The target was a thiamine-binding protein domain-containing protein from Schaalia cardiffensis, possibly represented here by a single domain. The site lay mainly on two helices and adjoining loops, and mixed acidic side chains with small or nonpolar ones. The binder was an antibody Fv, numbered sequentially along each chain. All structures and outcomes were computed rather than measured, so every statement about binding is a prediction from a modeled interface.

Target sequence: MLLAFAVAPTTTSSAEGAVTSAVARAVKIVRESGLPYETTSMFTTIEGEWDEVMSVVKAATDAVAEVSPRVSLVMKADIRAGRSDEMHGKLERLESAIAELG

Starting design: VH: EVQLVESGGGLVQPGGSLRLSCAASGFTSDDYYMHWVRQSPGKGLEWVARILMSSGTARYADSVKGRFTISADTSKNTAYLQMNSLRAEDTAIYYCSRGDRFSFNRLEYWGQGTLVTVSS VL: DIQMTQSPILLSASVGDRVTITCRASQDISSSLAWYQQRTNGSPRLLIYSANNLQSGVPSRFSGSRSGTDFTLTISSLQPEDEADYYCQQALFLFPTFGAGTKVEIK

Structure prediction before any mutation:
Amino acid sequence: MLLAFAVAPTTTSSAEGAVTSAVARAVKIVRESGLPYETTSMFTTIEGEWDEVMSVVKAATDAVAEVSPRVSLVMKADIRAGRSDEMHGKLERLESAIAELG
Amino acid sequence: EVQLVESGGGLVQPGGSLRLSCAASGFTSDDYYMHWVRQSPGKGLEWVARILMSSGTARYADSVKGRFTISADTSKNTAYLQMNSLRAEDTAIYYCSRGDRFSFNRLEYWGQGTLVTVSS
Amino acid sequence: DIQMTQSPILLSASVGDRVTITCRASQDISSSLAWYQQRTNGSPRLLIYSANNLQSGVPSRFSGSRSGTDFTLTISSLQPEDEADYYCQQALFLFPTFGAGTKVEIK
Repeated sequence: MLLAFAVAPTTTSSAEGAVTSAVARAVKIVRESGLPYETTSMFTTIEGEWDEVMSVVKAATDAVAEVSPRVSLVMKADIRAGRSDEMHGKLERLESAIAELG
Repeated sequence: EVQLVESGGGLVQPGGSLRLSCAASGFTSDDYYMHWVRQSPGKGLEWVARILMSSGTARYADSVKGRFTISADTSKNTAYLQMNSLRAEDTAIYYCSRGDRFSFNRLEYWGQGTLVTVSS
Repeated sequence: DIQMTQSPILLSASVGDRVTITCRASQDISSSLAWYQQRTNGSPRLLIYSANNLQSGVPSRFSGSRSGTDFTLTISSLQPEDEADYYCQQALFLFPTFGAGTKVEIK
């Protein structure tokens, strides 16, 4: 599955430096997970089996929860049975479709 | 009663191959992860690979990637570890271990181990 | 790249003693830590999962705790059958990693 997620503290109770540090810890958890990942300005996308992905998201969320009593988590998943390497496969299919328009 | 039984260990020369088997019995029909973990005096316990039995999706430690292949035969409740291009540092006792679907890295059940020796 | 650092390497204690083993993760693993016991000539046995949950069938003298990236296994009253090697394992990431082990010996 592919999962794009963003986790953020509520800003009402924490210093900006602590918020930045907590978000950095969450990103580092993803990087060290061993799952294929890509971080954009708005989302971090990870690829793996459901159980693997959700454990990483839980840990990333917990890191932010350490500095904020309330946490915002937004997720979008693309779940397809029997598919892998979808981060690169989606790009390849898009590039092929663009070429066909030619 | 839950049991895991490893087999296929032995003595092999560097560059050689072995196939390990892990037969599971006494489990429910629930889907599960099967793991291989090895133990050596120099490196202690080292996770090697895992497979989700239903899908065949596998993960490997960097130290064995490209040389070892884990596979599953769900009809026999058996996982296999094909070990190719063996090296002296692969010498270890190889354990299989089972994690359930919801605790995939929790190594709840362990077999007795099978010894692999890679030596000239 | 997750390193699990156990201490001490060797611990010698008497029956009835309180024994404490520590494990430090090189980075945040949440509470995703397990403890294993391995007796001489035996296979590893799961004792504690998720840092502080006792596995079914494990005596209540075993307990686990977490403080940040520091984890502790405690045996409240050491028994003769507790003579073994003990390993911590991070269970969060794709690549589970183990500590180097702690040997507990009975005096």

At the start, the heavy chain faced the target's acidic E49, D51 and E52, while light CDR-L3 lay against target I29, E32 to L35, and A59. Light R66, in the framework, formed a salt bridge with target E66. Each trial was compared with the best design up to that point, called the parent sequence.

The first trial combined light L92T and F95T and was predicted to weaken binding greatly. Light L92 had packed against target A59, and F95 had grazed target G34. The variant could not be placed reliably on the target. Two smaller, more polar side chains may have removed hydrophobic support from CDR-L3, although their effects could not be separated.

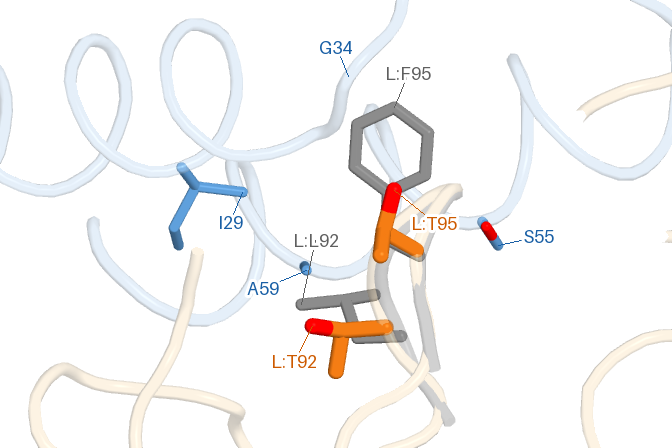
Light L92T and F95T, overlaid on the earlier pose near target I29, G34, S55 and A59, with old side chains gray, new ones orange and target residues blue. Dashes in these pictures mark polar contacts in a single prediction; the discussion ignores those that don't recur across predictions.

Heavy R101E left predicted binding about the same. The arginine in CDR-H3 had packed against target D51 and formed a salt bridge with it, whereas the glutamate hardly reached it. Elsewhere, light Q27 gained contact with target K28. The tolerance of a charge reversal suggested that this bridge was not essential, but the substitution was not kept.

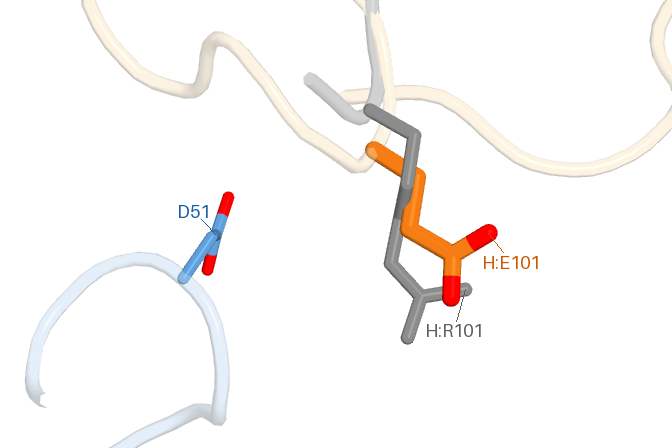
Heavy R101E beside target D51.

With heavy R59G and light D28G, the Fv was predicted to bind far worse. Heavy R59, in CDR-H2, had formed a salt bridge with target E52, while light D28, in CDR-L1, had sat near the like charge of target E66. No dependable pose emerged. Any relief of repulsion was perhaps outweighed by the lost bridge or by the flexibility of two glycines.

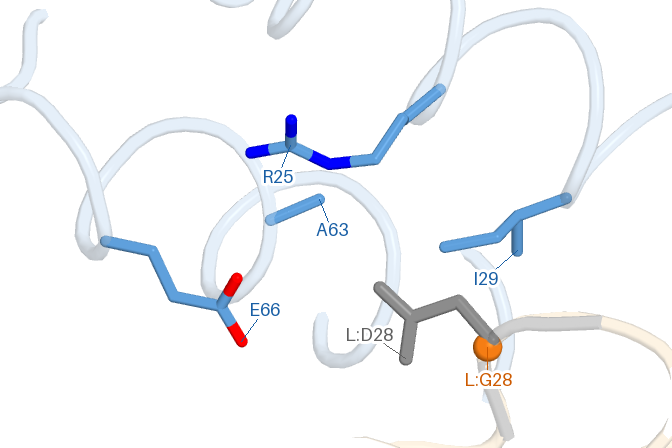
Light D28G, overlaid on the earlier pose near target R25, I29, A63 and E66.

Pairing heavy R59P with light S30P was predicted to weaken binding. The arginine that bridged to target E52 was again removed, along with a serine that had lightly touched target A59 and D62. The pose was uncertain, and either the missing charge or proline's backbone restrictions could have been responsible.

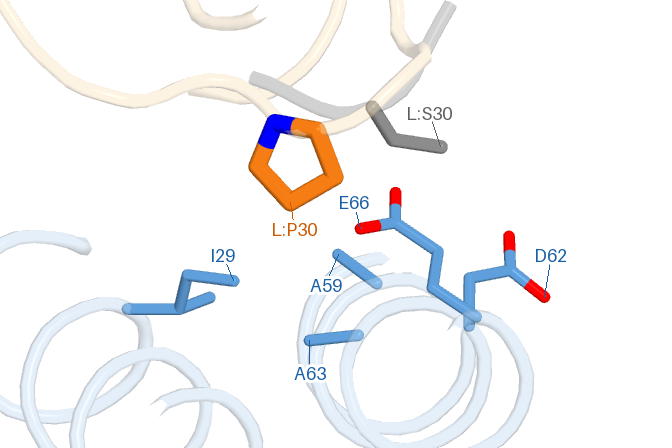
Light S30P near target I29, A59, D62, A63 and E66.

Light S32F was predicted to strengthen binding. The serine in CDR-L1 had made no consistent contact, but the phenylalanine packed against target S55, K58 and A59. Its ring probably covered helical surface that serine could not reach, including the nonpolar stem of the lysine. This variant became the parent sequence.

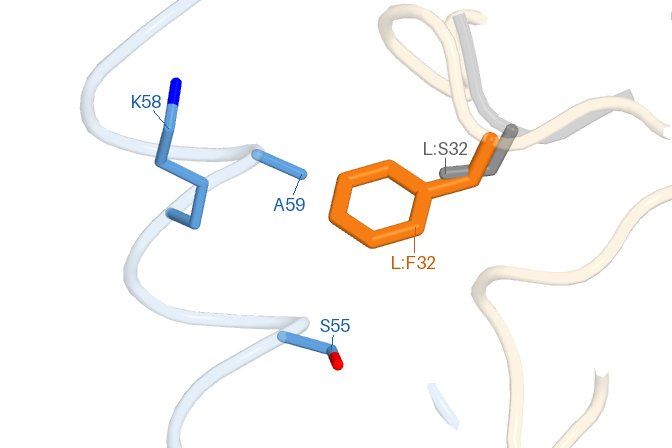
Light S32F with target S55, K58 and A59.

Heavy T57I made no appreciable difference to predicted binding. The threonine in CDR-H2 had both packed against target E49 and hydrogen bonded to it, and isoleucine retained only the packing. The hydrogen bond therefore appeared dispensable, though threonine stayed in the parent sequence.

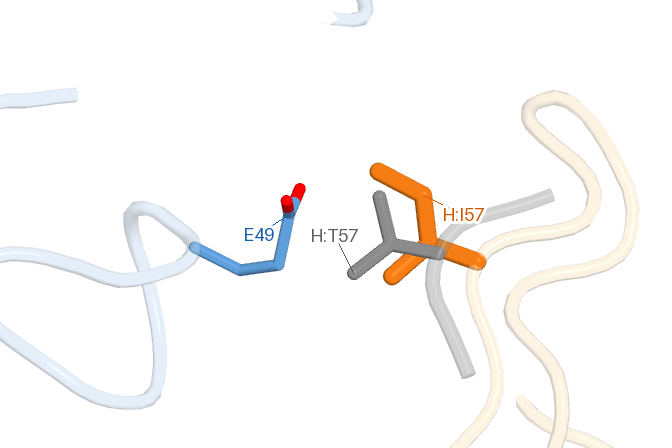
Heavy T57I beside target E49.

The variant carrying heavy R106V and light L94T was predicted to bind better. Neither residue at heavy 106, in CDR-H3, made lasting contact with the target. Light L94 had made a backbone hydrogen bond with target S33 and packed against G34, L35 and E52. Threonine kept that bond and the G34 contact, giving up the other packing but adding a hydrogen bond to the S33 backbone. Its hydroxyl plausibly suited this exposed backbone, but an indirect effect of heavy V106 was also possible. Both substitutions were carried forward.

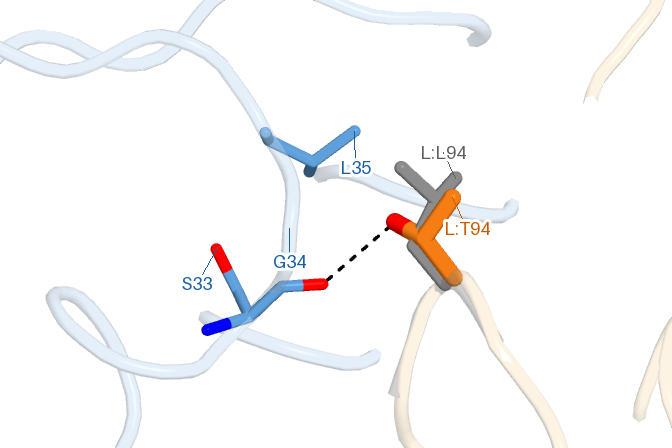
Light L94T near target S33, G34 and L35, with the old binder overlaid on the new pose.

For heavy F102G, the prediction was stronger binding. The phenylalanine had no stable target contact, whereas the glycine hydrogen bonded to target D51 through its backbone. Removing the ring may have let CDR-H3 turn a backbone amide toward the carboxylate. Although heavy L52 lost its packing against target E49, the substitution entered the parent sequence.

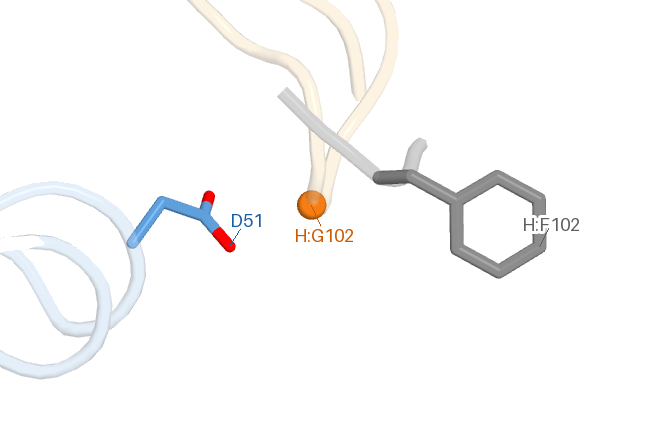
Heavy F102G beside target D51.

Predicted binding was essentially unchanged by heavy A58T. Neither side chain at this CDR-H2 position engaged the target consistently, and alanine was retained.

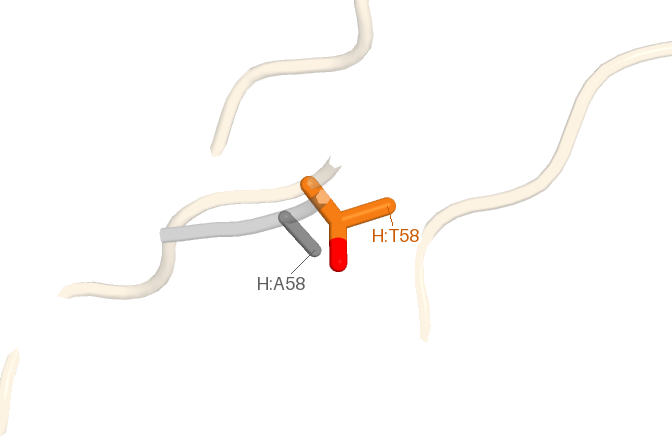
Heavy A58T, with no target residue close enough to be drawn.

Light L92R was predicted to weaken binding sharply. In the parent sequence, the leucine packed against target S55 and A59, and with arginine no reliable pose was found. A long, charged side chain probably fitted poorly against these small helical residues. Together with the earlier threonine variant, this suggested a need for nonpolar packing here.

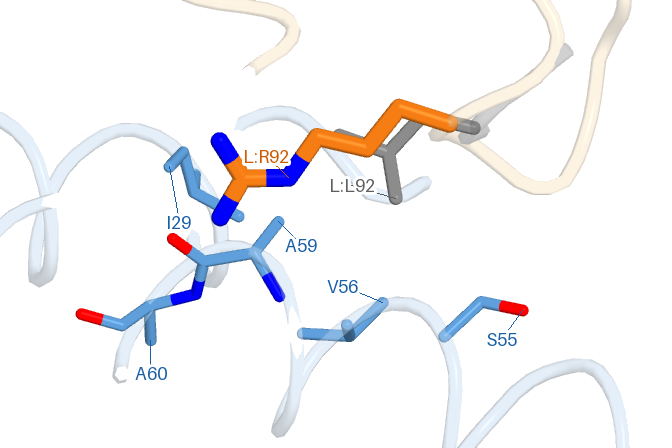
Light L92R, overlaid on the earlier pose near target I29, S55, V56, A59 and A60.

Heavy Y33M together with heavy S55A gave a design predicted to bind much worse. The tyrosine in CDR-H1 had packed against target D51 and hydrogen bonded to it, while the serine had only brushed target E49. The variant's placement was uncertain. Loss of the tyrosine hydroxyl and ring seemed the likelier cause, but neither substitution was tried alone.

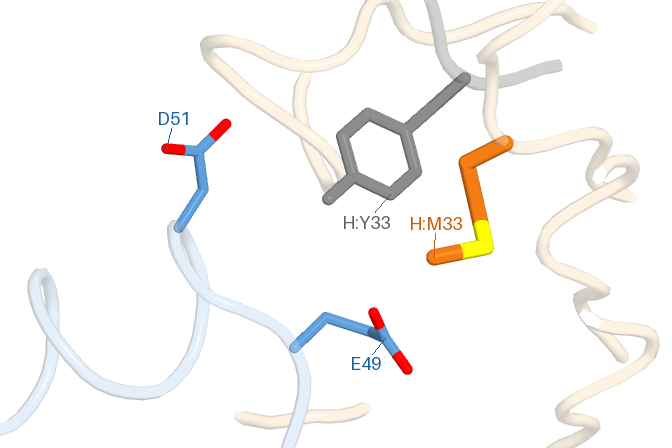
Heavy Y33M near target E49 and D51.

Heavy R101W was predicted to weaken binding substantially. Tryptophan lost the salt bridge to target D51 but packed against both W50 and D51, and the backbone of light D1 gained a hydrogen bond to target E32. Since glutamate had been tolerated in an earlier parent sequence, the lost bridge alone was an unconvincing explanation. The bulky ring may have fitted badly beside the aspartate.

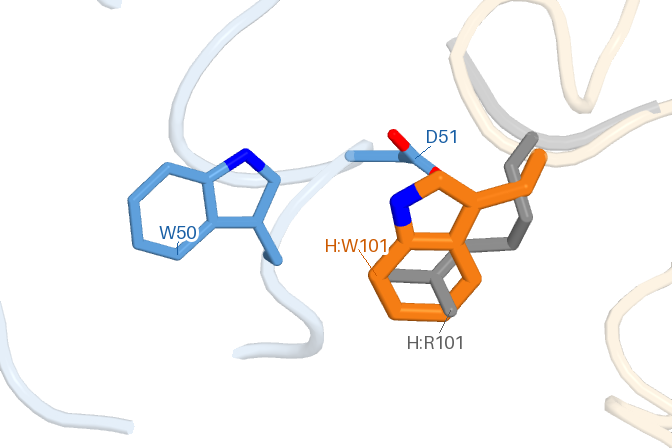
Heavy R101W with target W50 and D51.

After heavy M53L, predicted binding stayed about level. Neither nonpolar residue at this CDR-H2 position held a contact with the target, and the parent sequence stood.

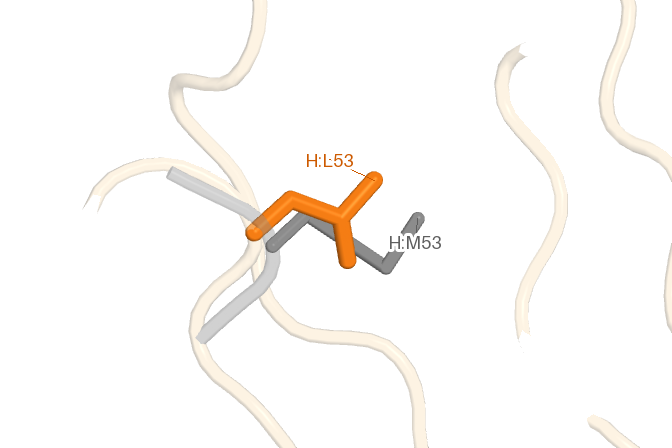
Heavy M53L, with no target residue near enough to be shown.

The Fv with heavy R59V was predicted to bind worse. The salt bridge to target E52 gave way to a marginal contact, and light F95 no longer packed against target G34. This single substitution agreed with the glycine and proline variants, suggesting that the position needed a long, positively charged side chain.

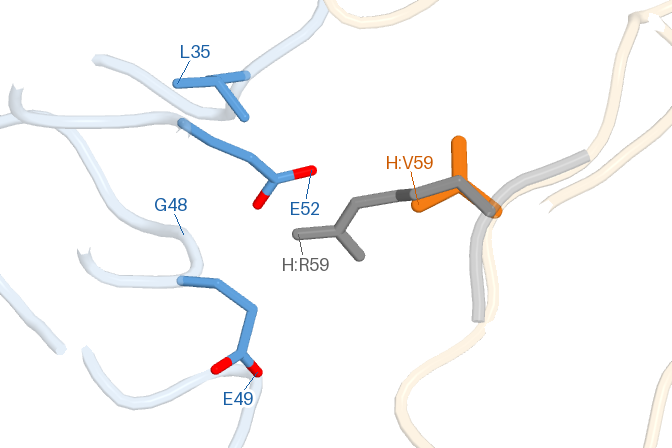
Heavy R59V near target L35, G48, E49 and E52.

Light F93W was predicted to bind far worse than the parent sequence. Both rings packed against target I29, E32 and S33. Nearby, light Q27 gained a hydrogen bond to target E32, and light D28 lost its packing against target R25. These changes did not readily explain so large a decline, although the bigger ring may have shifted the light chain.

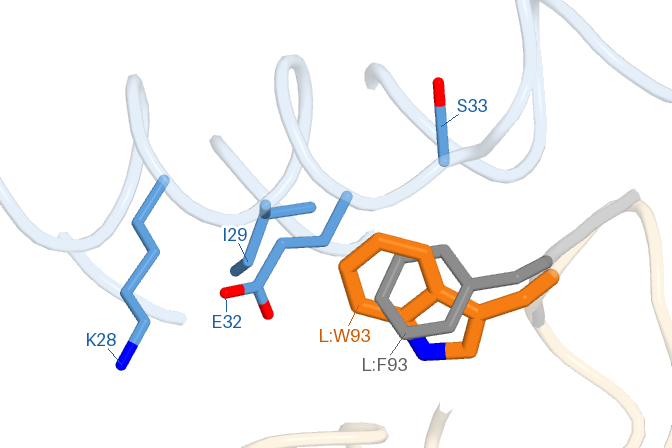
Light F93W with target K28, I29, E32 and S33.

Combining heavy R101K and light T94E was predicted to weaken binding severely. Despite its positive charge, lysine did not maintain the arginine's contacts with target D51, and heavy G102 lost its backbone bond to that residue. The glutamate at light 94 kept the backbone bond to target S33 and the packing against G34, but lacked threonine's extra hydrogen bond. It also added negative charge near target E52, so either substitution could have contributed.

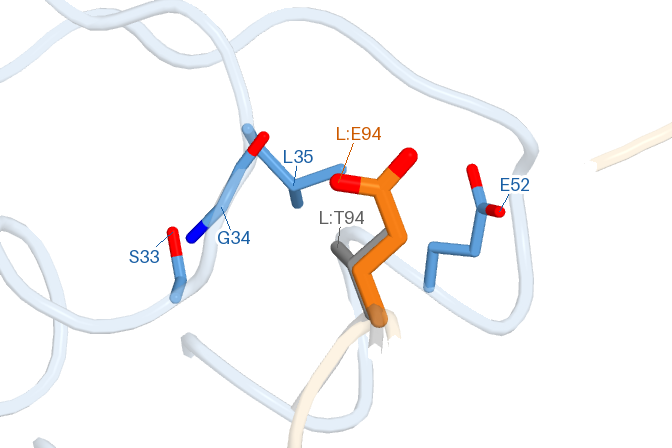
Light T94E near target S33, G34, L35 and E52.

Light N52S with light T94V had little effect on predicted binding and was not adopted. Light position 52, in CDR-L2, made no persistent contact in either form. Valine kept the backbone bond to target S33 and the G34 contact, exchanging the extra hydrogen bond for packing against L35. The backbone of light D1 also gained a bond to target E32. Threonine's hydroxyl thus appeared replaceable, which cautioned against crediting it with the earlier gain.

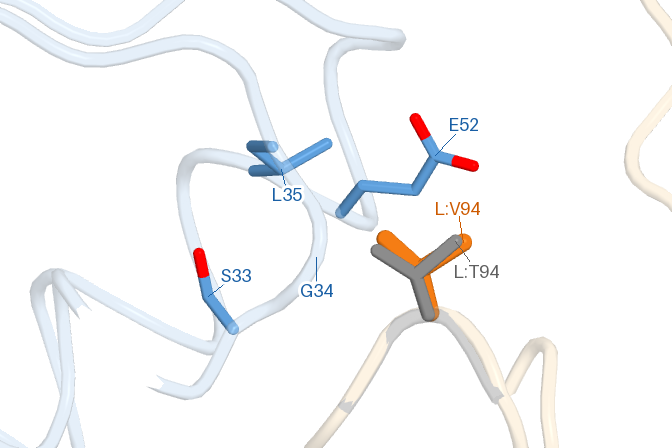
Light T94V near target S33, G34, L35 and E52.

The best design carried light S32F and L94T with heavy F102G and R106V. It had a confidently modeled interface and was predicted to bind far better than the starting design.

Final design: VH: EVQLVESGGGLVQPGGSLRLSCAASGFTSDDYYMHWVRQSPGKGLEWVARILMSSGTARYADSVKGRFTISADTSKNTAYLQMNSLRAEDTAIYYCSRGDRGSFNVLEYWGQGTLVTVSS VL: DIQMTQSPILLSASVGDRVTITCRASQDISSFLAWYQQRTNGSPRLLIYSANNLQSGVPSRFSGSRSGTDFTLTISSLQPEDEADYYCQQALFTFPTFGAGTKVEIK

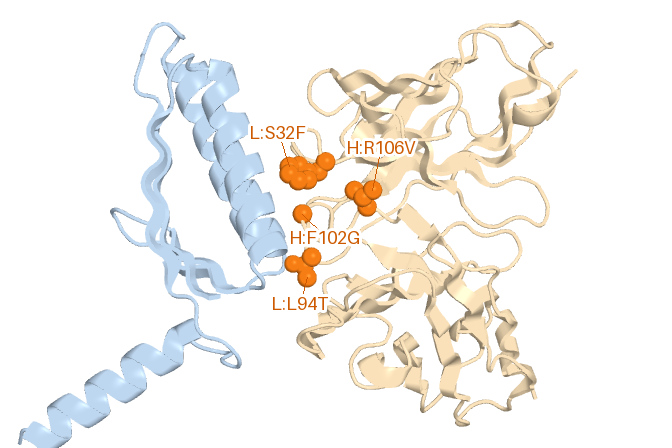
The final complex, with the target pale blue, the binder pale orange and the side chains that differ from the start as orange spheres.

Overall, the predictions favored a binder that met the target's acidic patch with positive charges and hydrogen bond donors, and its helical surface with nonpolar side chains. On the heavy chain, R59 paired with target E52, as did the untested R50. Target D51 was held by heavy Y33, R101 and the backbone of G102, although the R101 bridge did not appear essential. On the light chain, the predictions favored phenylalanine at 32 and leucine at 92 over the helix around target S55 and A59, and phenylalanine at 93 against target I29, E32 and S33. Light 94 appeared to suit a compact, uncharged residue, threonine or valine, with its backbone bonded to target S33. They disfavored removing heavy R59, placing arginine at light 92, and introducing tryptophan at light 93 or heavy 101. Paired substitutions also argued, less conclusively, against replacing heavy Y33 or placing an acid at light 94.